The target was a SWIM zinc finger family protein from Bacteroidota, possibly a single domain of it: MSEEQTTQLAPDSSSLKAGKDLANDRKWLNYQSNARVLWGEVQGSGKDPYRTQIDLQNIAFKCSCPSRKFPCKHGLGLLFLVAKKNGEIPQVEAEPTWVSEWMNKRTEKIETKAKKEEA

The starting antibody Fv, numbered sequentially along each chain, was: VH: EVQLVESGGGLVKPGGSLRLSCAASGFSISISTMHWVRQAPGKGLEWVSSILVSLGFTYYADSVKGRFTISRDNSGNSLFLQMNSLRVEDTAVYYCAREYVYYKSPNNRVEYFNWGQGTLVTVSS VL: QSVLTQTPSASGTPGQRVTISCSGSRSNIGQLGVYWFQQFPGAAPQLLIYRNNRRSSGVPARFSGSKSDTSASLAISGLRSEDEAHYYCAARESSKRQWVFGGGTKVTVL

A model of the two together, with the target as the first chain:
Amino acid sequence: MSEEQTTQLAPDSSSLKAGKDLANDRKWLNYQSNARVLWGEVQGSGKDPYRTQIDLQNIAFKCSCPSRKFPCKHGLGLLFLVAKKNGEIPQVEAEPTWVSEWMNKRTEKIETKAKKEEA
Amino acid sequence: EVQLVESGGGLVKPGGSLRLSCAASGFSISISTMHWVRQAPGKGLEWVSSILVSLGFTYYADSVKGRFTISRDNSGNSLFLQMNSLRVEDTAVYYCAREYVYYKSPNNRVEYFNWGQGTLVTVSS
Amino acid sequence: QSVLTQTPSASGTPGQRVTISCSGSRSNIGQLGVYWFQQFPGAAPQLLIYRNNRRSSGVPARFSGSKSDTSASLAISGLRSEDEAHYYCAARESSKRQWVFGGGTKVTVL
């Protein structure tokens, strides 16, 4: 997804601006990907960092921040950061538990729907 | 069943251009990573280009950067390779390939890597 | 030169075990594992082994893969004449979204 395509996902101009401001290595504690998911941790206003993840195979967002906007500025920021690097960010196979939990729910939903359609 | 059918290969002079097509069926390219891989006559496999279709990121081997462009048409379920400034060393069979990773559970990962039949590109005077 | 190093050939008689080696680096095989493709003469490659030792659908159990650090092996037990083919190891790169291949090993059944 290019920077132009990411811009089209923003719910409003303030989210877009905040997302672009977060597209900086120094803002992120870490970020990685594997074949199915992109994730990172970014410091928010609270004690614990926010956990942001993006399904790479069926574009979807999840973030632990309290924002009700979808996607939030953290999801946008991570996509902008990755777009600046042309997707060339660290790849690891192992997922954090919080990533696997979200992705597995998505996988179960897809699997259940496919079985219904076959029956 | 998963099928990939390449077309558009042929004979072209050095400096010329060709556009390869890959028609996909039995799966959606929109949720896959798609590749072009080539094989010069009597030689091994060489990765050429990839597209992470969901995010639209494209990647190229150094030998083709600036000359080749990978693209897709999601509604037509098709992959393309625009090849410009062709050289004799680009002569090869060009394969379209699909990469997809499916998790049945957190520890049960299945991977697919499906290939088309290939299309021959010959660059010669 | 291929990023992954394979010996160019191996041979055996029917019933024997043949082992193919593949050498890579920490940034590819070491971190992301190895894949094996089988290619018969005149045909497209097919995925044989993914993630070091997982057989693709329909692949007989006499094909097995293993990995140690940055090196990998494909073993064919009970060699058969239909196993005569080229075998390529492959891997992803950890910092670049690209695939790298070995130079291939031609297996000959004597």
């Amino acid at each position: 997804m290019s920077e132009e395509q990411t811009t089209q996902l923003a719910p409003d101009s303030s989210s877009l601006k905040a997302g672009k401001d977060l597209a900086n290595d120094r803002k992120w504690l870490n970020y990685q990907s594997n074949a199915r998911v992109l994730w990172g941790e970014v410091q928010g206003s609270g004690k614990d960092p926010y956990r942001t993840q993006i399904d790479l195979q069926n574009i979807a967002f999840k973030c632990s921040c309290p924002s009700r906007k979808f996607p939030c500025k953290h999801g946008l920021g991570l996509l902008f950061l990755v777009a600046k690097k042309n997707g060339e960010i660290p790849q690891v196979e192992a997922e954090p538990t919080w990533v696997s939990e979200w992705m597995n729910k998505r996988t179960e939903k897809i699997e259940t729907k496919a079985k219904k359609e076959e029956a | 069943e998963v099928q990939l059918v390449e077309s558009g290969g042929g004979l072209v002079k050095p400096g010329g251009s060709l556009r390869l097509s890959c028609a996909a069926s039995g799966f959606s390219i929109s949720i896959s990573t798609m590749h072009w891989v080539r094989q010069a006559p009597g030689k091994g496999l060489e990765w050429v280009s990839s597209i992470l279709v969901s995010l639209g990121f494209t990647y190229y081997a150094d030998s083709v950067k600036g000359r080749f462009t990978i693209s897709r048409d999601n509604s037509g379920n098709s992959l393309f390779l625009q090849m410009n400034s062709l050289r004799v060393e680009d002569t090869a069979v060009y394969y379209c390939a699909r990469e997809y990773v499916y998790y049945k559970s957190p520890n049960n990962r299945v991977e697919y890597f499906n290939w088309g039949q290939g299309t021959l590109v010959t660059v010669s005077s | 030169q291929s990023v992954l190093t394979q010996t160019p050939s191996a041979s055996g008689t029917p019933g024997q075990r043949v082992t193919i080696s593949c050498s890579g680096s920490r940034s590819n095989i070491g971190q992301l594992g190895v894949y094996w493709f089988q290619q018969f003469p005149g045909a497209a490659p097919q995925l044989l082994i993914y993630r070091n030792n997982r057989r693709s659908s329909g692949v007989p159990a006499r094909f097995s893969g293993s990995k140690s650090d940055t090196s990998a092996s494909l073993a064919i037990s009970g060699l058969r004449s239909e196993d005569e083919a080229h075998y390529y190891c492959a891997a992803r790169e950890s910092s670049k979204r690209q695939w790298v291949f070995g130079g291939g090993t031609k297996v000959t059944v004597l």

Every structure and binding outcome here came from computation, and nothing was measured.

Introduced into the starting design, our first template, VH G56V+Y59R+Y102N with VL S94M produced a predicted loss in binding. VH Y59 in CDR-H2 had rested against target N86 and hydrogen-bonded to its backbone, while VH Y102 in CDR-H3 had bonded to target E111. VH G56 had grazed target M1, and VL S94 had paired backbones with target Q91. The variant could not be placed reliably, so losing the tyrosines was only one possible cause.

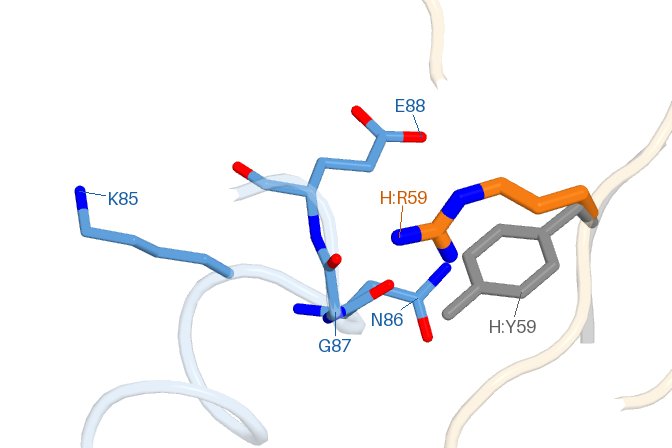
VH Y59R is overlaid on the template's pose near target N86 and G87, with the old side chain gray, the new one orange and target residues blue. Each close-up shows one of several predicted models, with close polar atoms joined by dashes; the text goes by what most predictions agree on, which may be fewer bonds.

The VH L55V+Y59D variant was predicted to reduce affinity. VH L55, also in CDR-H2, had nestled among target M1, L56 and I59. No dependable pose emerged, but valine may have been too short for that hydrophobic patch, and aspartate offered no ring to lay against target N86.

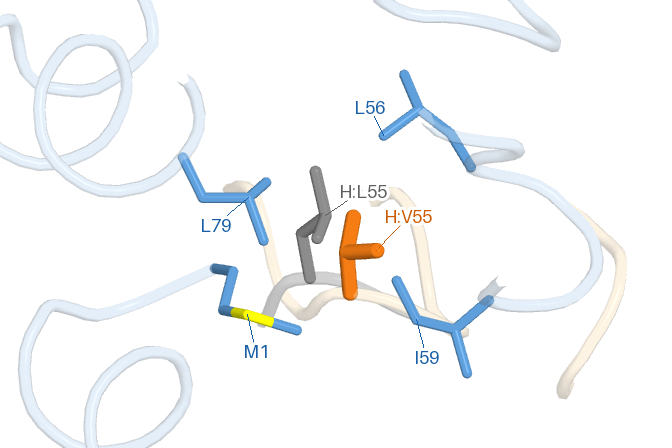
VH L55V is shown with target M1, L56, I59 and L79.

VH V101W+Y103Q was likely a setback for predicted binding. In CDR-H3, V101 had touched target A35 and bonded through its backbone to target Q57, while Y103 had leaned on target R36. The new complex was uncertain, though tryptophan could have crowded the close approach that a backbone bond requires.

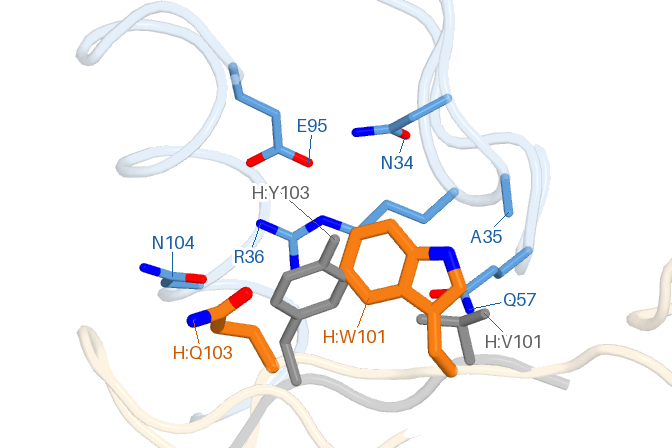
VH V101W+Y103Q is shown with target A35, R36, Q57 and N104.

In the variant combining VH Y59D and VL R97K, modelled recognition of the target was poorer than in the template. VL R97 in CDR-L3 had hydrogen-bonded to target S33, on a strand, and to the backbone of target G87. Lysine kept the charge but lacked arginine's broad, forked set of donors. With the pose unresolved and VH Y59 also gone, neither substitution could be singled out.

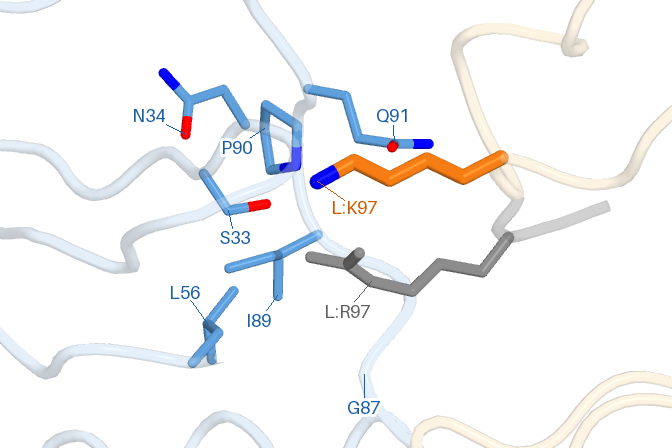
VL R97K is overlaid on the template's pose near target S33, G87 and Q91.

What VH L55F with VL S94G produced was weaker predicted binding, with no trustworthy pose. Phenylalanine remained hydrophobic, but its flat ring may have fitted poorly between target M1, L56 and I59. Glycine could in principle have kept the backbone bond to target Q91, though it may have loosened CDR-L3.

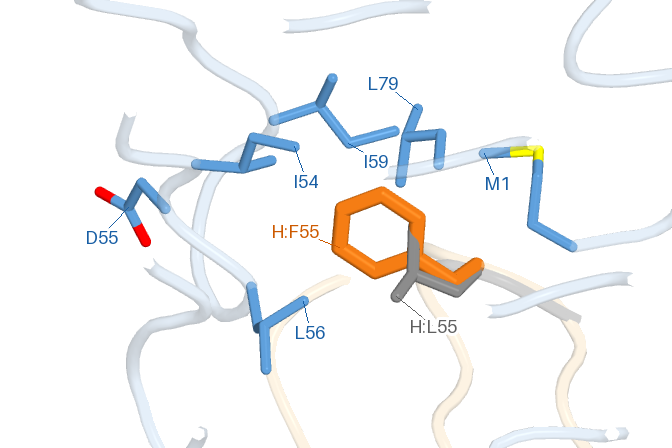
VH L55F is shown with target M1, L56, I59 and L79.

Introduced into the template, VH L55W+T58P produced a computed loss in binding. Tryptophan brought still more bulk to the hydrophobic patch. VH T58 had bonded to target N86 through its backbone, and proline, which has no amide hydrogen and restricts the chain, may have disturbed that arrangement. No reliable structure was available to check either idea.

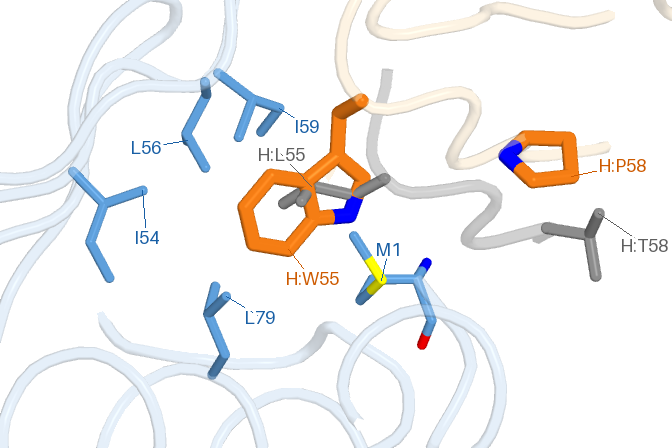
VH L55W+T58P is shown with target M1, L56, I59 and L79.

The VH Y100R+V101A variant was expected to lower affinity. These CDR-H3 neighbours had both engaged target Q57, the tyrosine by lying against it and the valine through its backbone. The binding mode became uncertain, perhaps because the ring was gone and alanine offered less surface to target A35.

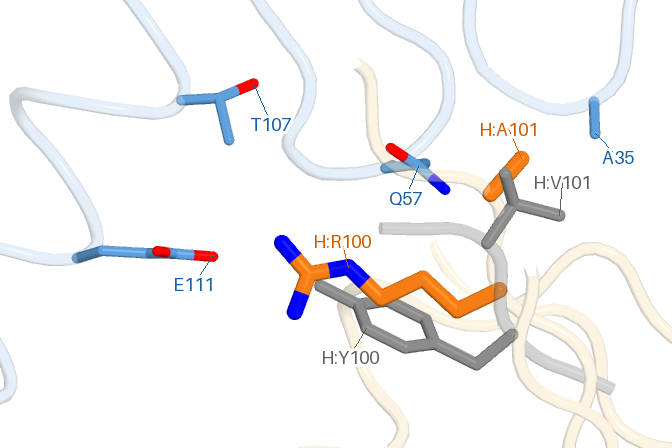
VH Y100R+V101A is shown with target A35, Q57, T107 and E111.

VH I31Q with VL K96T was likely an improvement in predicted binding. In CDR-H1, isoleucine had simply touched target Q57. Glutamine kept that contact and added a hydrogen bond to target N58, suggesting that a polar side chain suited this pair of amides. VL T96 preserved the backbone bond to target Q91 and also met target E88. Although VH L55 lost its backbone bond to target M1, this variant became the template.

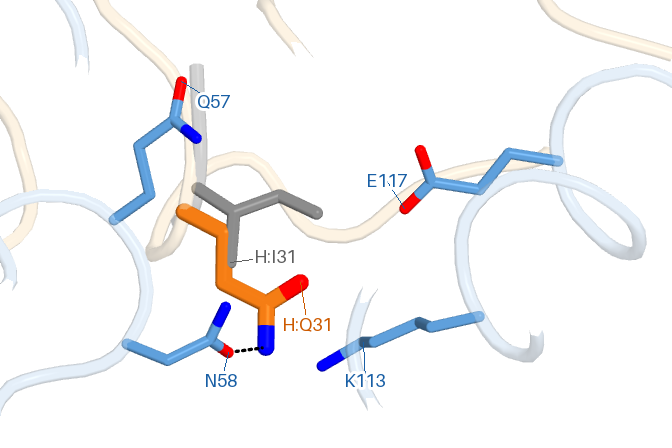
VH I31Q is shown with target Q57, N58, K113 and E117.

In the VL R54Q+R97N variant, predicted recognition was far poorer than in the template. VL R54 in CDR-L2 had made no lasting contact, whereas VL R97 had lain against target Q91 in this template. The pose was unreliable, but asparagine's short reach could have mattered, as could removing positive charge from a binder facing an acidic target loop.

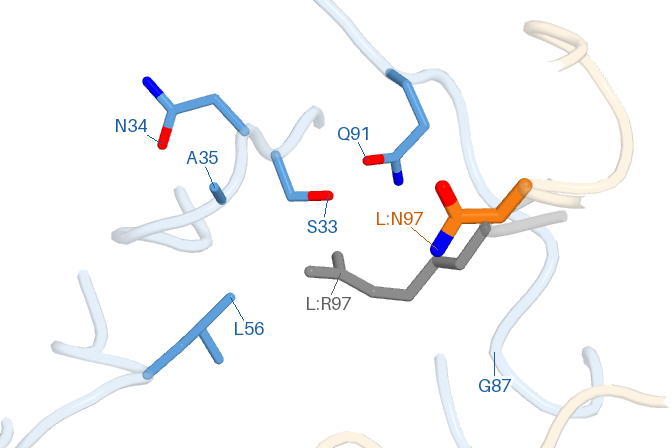
VL R97N is shown with target S33, G87 and Q91.

What VH Q31R+Y103L+E111N with VL L32M produced was tighter predicted binding. VH R31 still lay against target Q57 and N58, though without the hydrogen bond. VH L103 left target R36 for the helical region at target N104, T107 and E108, while VH V101 and R109 came against target R36. VH E111 had sat near target E93, so the neutral asparagine plausibly relieved repulsion. VL M32 kept leucine's contacts with target Q91 and V92. The gain belonged to the whole set, which was carried forward.

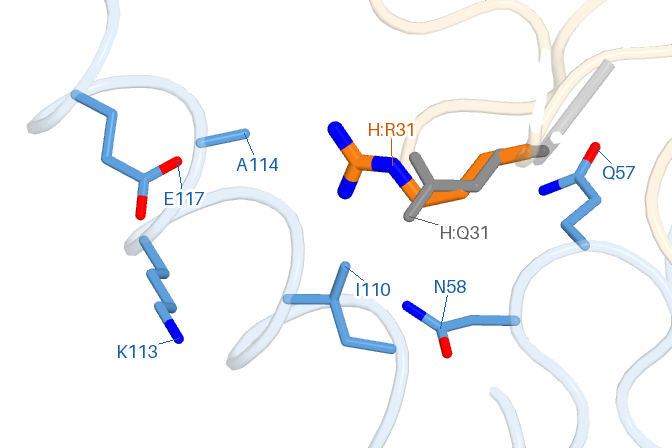
VH Q31R is shown with target Q57, N58, K113 and E117.

Introduced into that template, VH S54E+L103F produced a large predicted loss in binding. The small VH S54 had bonded to the backbone of target L56 and tucked against target I59, where a longer, charged glutamate was probably hard to accommodate. Phenylalanine may also have fitted the helix around target N104 less well than leucine. The complex was too uncertain to tell.

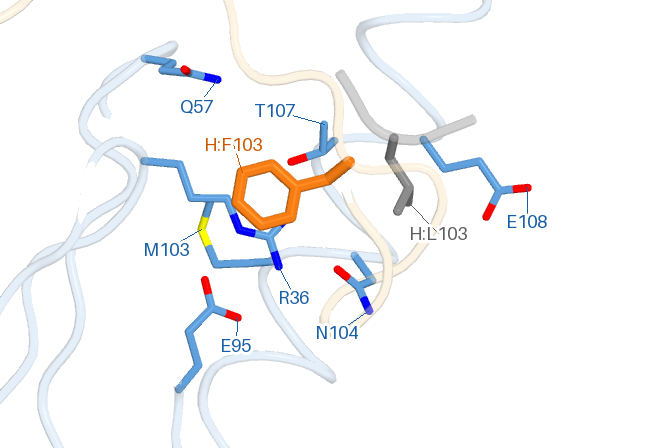
VH L103F is overlaid on the template's pose near target R36, N104, T107 and E108.

The VL Q31R+T96K variant was predicted to enhance affinity greatly. VL R31 in CDR-L1 kept the backbone pairing with target E93, and its charge may have complemented that acidic stretch. Threonine at VL 96 had by now only brushed target E88, and restoring lysine brought back the backbone bond to target Q91. New hydrogen bonds also ran from VL G33 to target E93, and from VL R92 and VL E93 to target Q91, suggesting a better-seated light chain. Both substitutions entered the template.

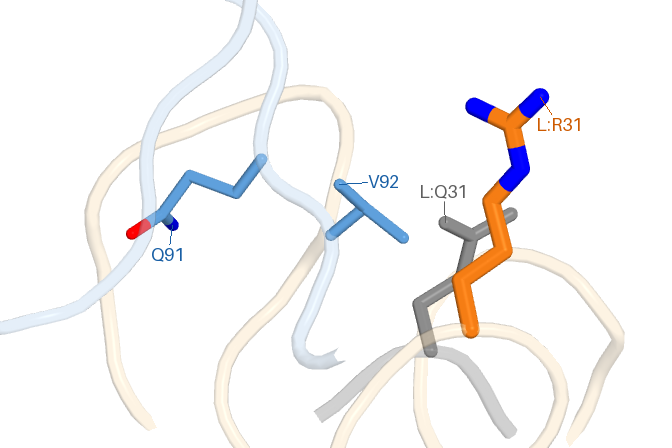
VL Q31R is shown with target Q91 and V92.

VH S54N+L55I+V101L+N107V was likely a major setback for predicted binding. VH N54 traded serine's bond to the backbone of target L56 for one to that of target I59. VH I55 still touched target I59 but lost target M1 and L79, so isoleucine's earlier branching may have cost it reach. VH L101 kept valine's contacts, while VH V107 lost a faint touch on target N104. Farther away, VL R31 and R51 both let go of target E93.

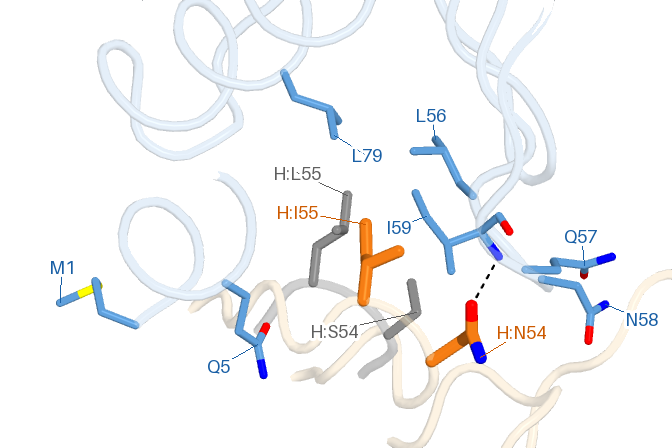
VH S54N+L55I is shown with target M1, L56, I59 and L79.

In the variant combining VH N107G and VL Q98R, computed recognition improved over the template. VH G107 only skimmed target N104, as asparagine had, and VL 98 made no stable contact before or after, so local contacts did not explain the gain. Elsewhere, VH T58 and Y59 regained their hydrogen bonds with target N86, while VH F57 slipped off target V82. This became the template.

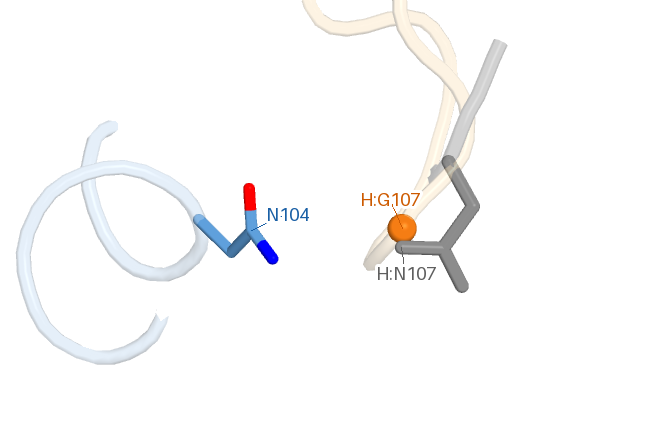
VH N107G is shown with target N104.

What VH F27L+L55A produced was much weaker predicted binding, and the variant had no convincing pose. VH L55 had been resting on target I59 and L79, which alanine's methyl group could hardly have spanned. VH F27 had made no consistent target contact, although it may have supported CDR-H1 from within.

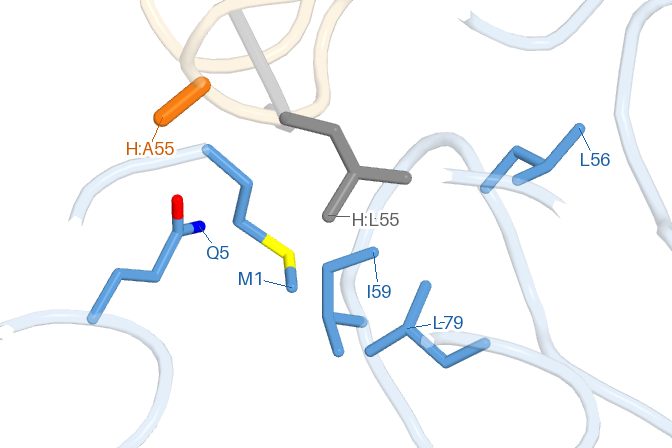
VH L55A is overlaid on the template's pose near target L56, I59 and L79.

Introduced into the template, VH F27L with VL R51F produced a large loss in modelled binding. VH 27 stayed clear of the target, and phenylalanine at VL 51, in CDR-L2, lay against target E93 just as arginine had. The contacts therefore explained little. Losing a positive charge beside that glutamate was one possibility, and weakening the support for CDR-H1 was another.

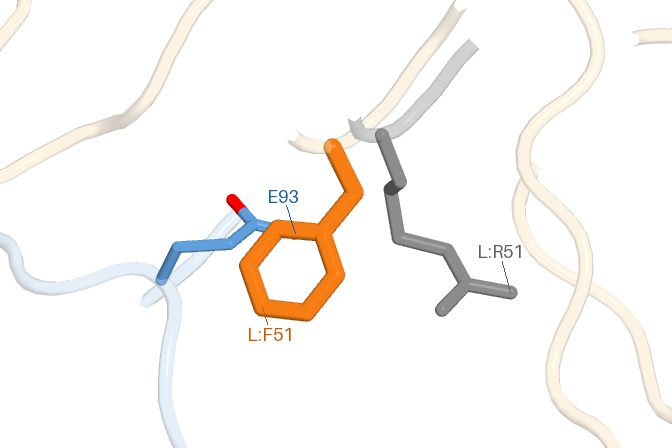
VL R51F is shown with target E93.

The variant pairing VH L103Y with VL R97H was predicted to reduce affinity sharply. Tyrosine touched more of the target helix, adding T107 and E108 to N104. Histidine kept bonds to target G87 and E88 and added one to target Q91, but lost arginine's link to target S33. VH T58 and Y59 also lost their hold on target N86. The new contacts apparently did not make up for those anchors.

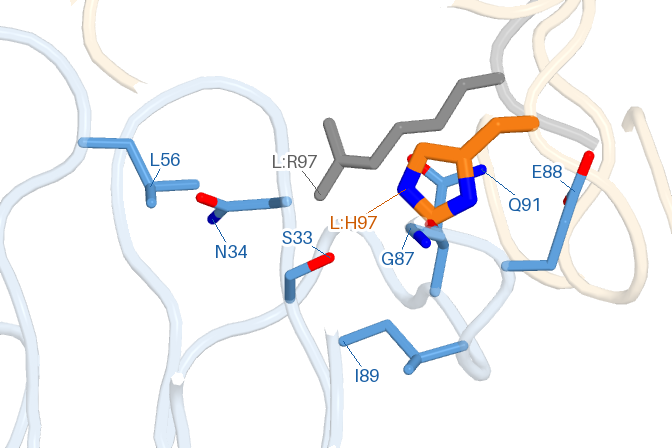
VL R97H is shown with target S33, G87, E88 and Q91.

The best design overall carried VH I31R+Y103L+N107G+E111N and VL Q31R+L32M+Q98R. It had a confidently modelled interface and was predicted to bind far better than the start: VH: EVQLVESGGGLVKPGGSLRLSCAASGFSISRSTMHWVRQAPGKGLEWVSSILVSLGFTYYADSVKGRFTISRDNSGNSLFLQMNSLRVEDTAVYYCAREYVYLKSPGNRVNYFNWGQGTLVTVSS VL: QSVLTQTPSASGTPGQRVTISCSGSRSNIGRMGVYWFQQFPGAAPQLLIYRNNRRSSGVPARFSGSKSDTSASLAISGLRSEDEAHYYCAARESSKRRWVFGGGTKVTVL

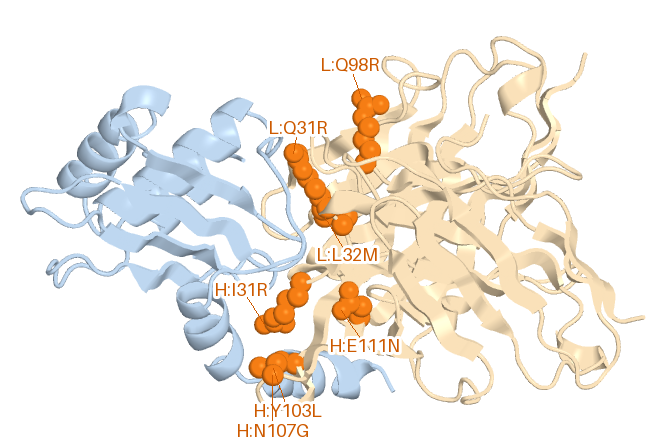
The final complex is shown with the target pale blue, the binder pale orange and the side chains that differ from the start as orange spheres.

So what did this target want from a binder? Substitutions always came in groups, so the preferences at single positions remained inferences. In CDR-H2, the predictions favored a small serine at VH 54 for the backbone of target L56, and leucine at VH 55 for target I59 and L79. They kept VH F57, T58 and Y59 around target N86. In CDR-H3, they favored tyrosines at VH 100 and 102 near target E111, a compact valine at VH 101 by target R36 and Q57, and leucine at VH 103 against target N104.

Along the target loop from G87 to E95, the predictions favored backbone hydrogen bonds to target Q91 and E93, supported by positive side chains. These included lysine at VL 96, arginines at VL 31 and 51, and VH R109 forming salt bridges with target E93 and E95. Arginine at VL 97 tied that loop to target S33.

The predictions argued against an acid at VH 111 near target E93, larger residues at VH 54, and changes of size or shape at VH 55 and 101. Every variant that replaced VH Y59 or VL R97 also fared worse, even when the positive charge at VL 97 was kept.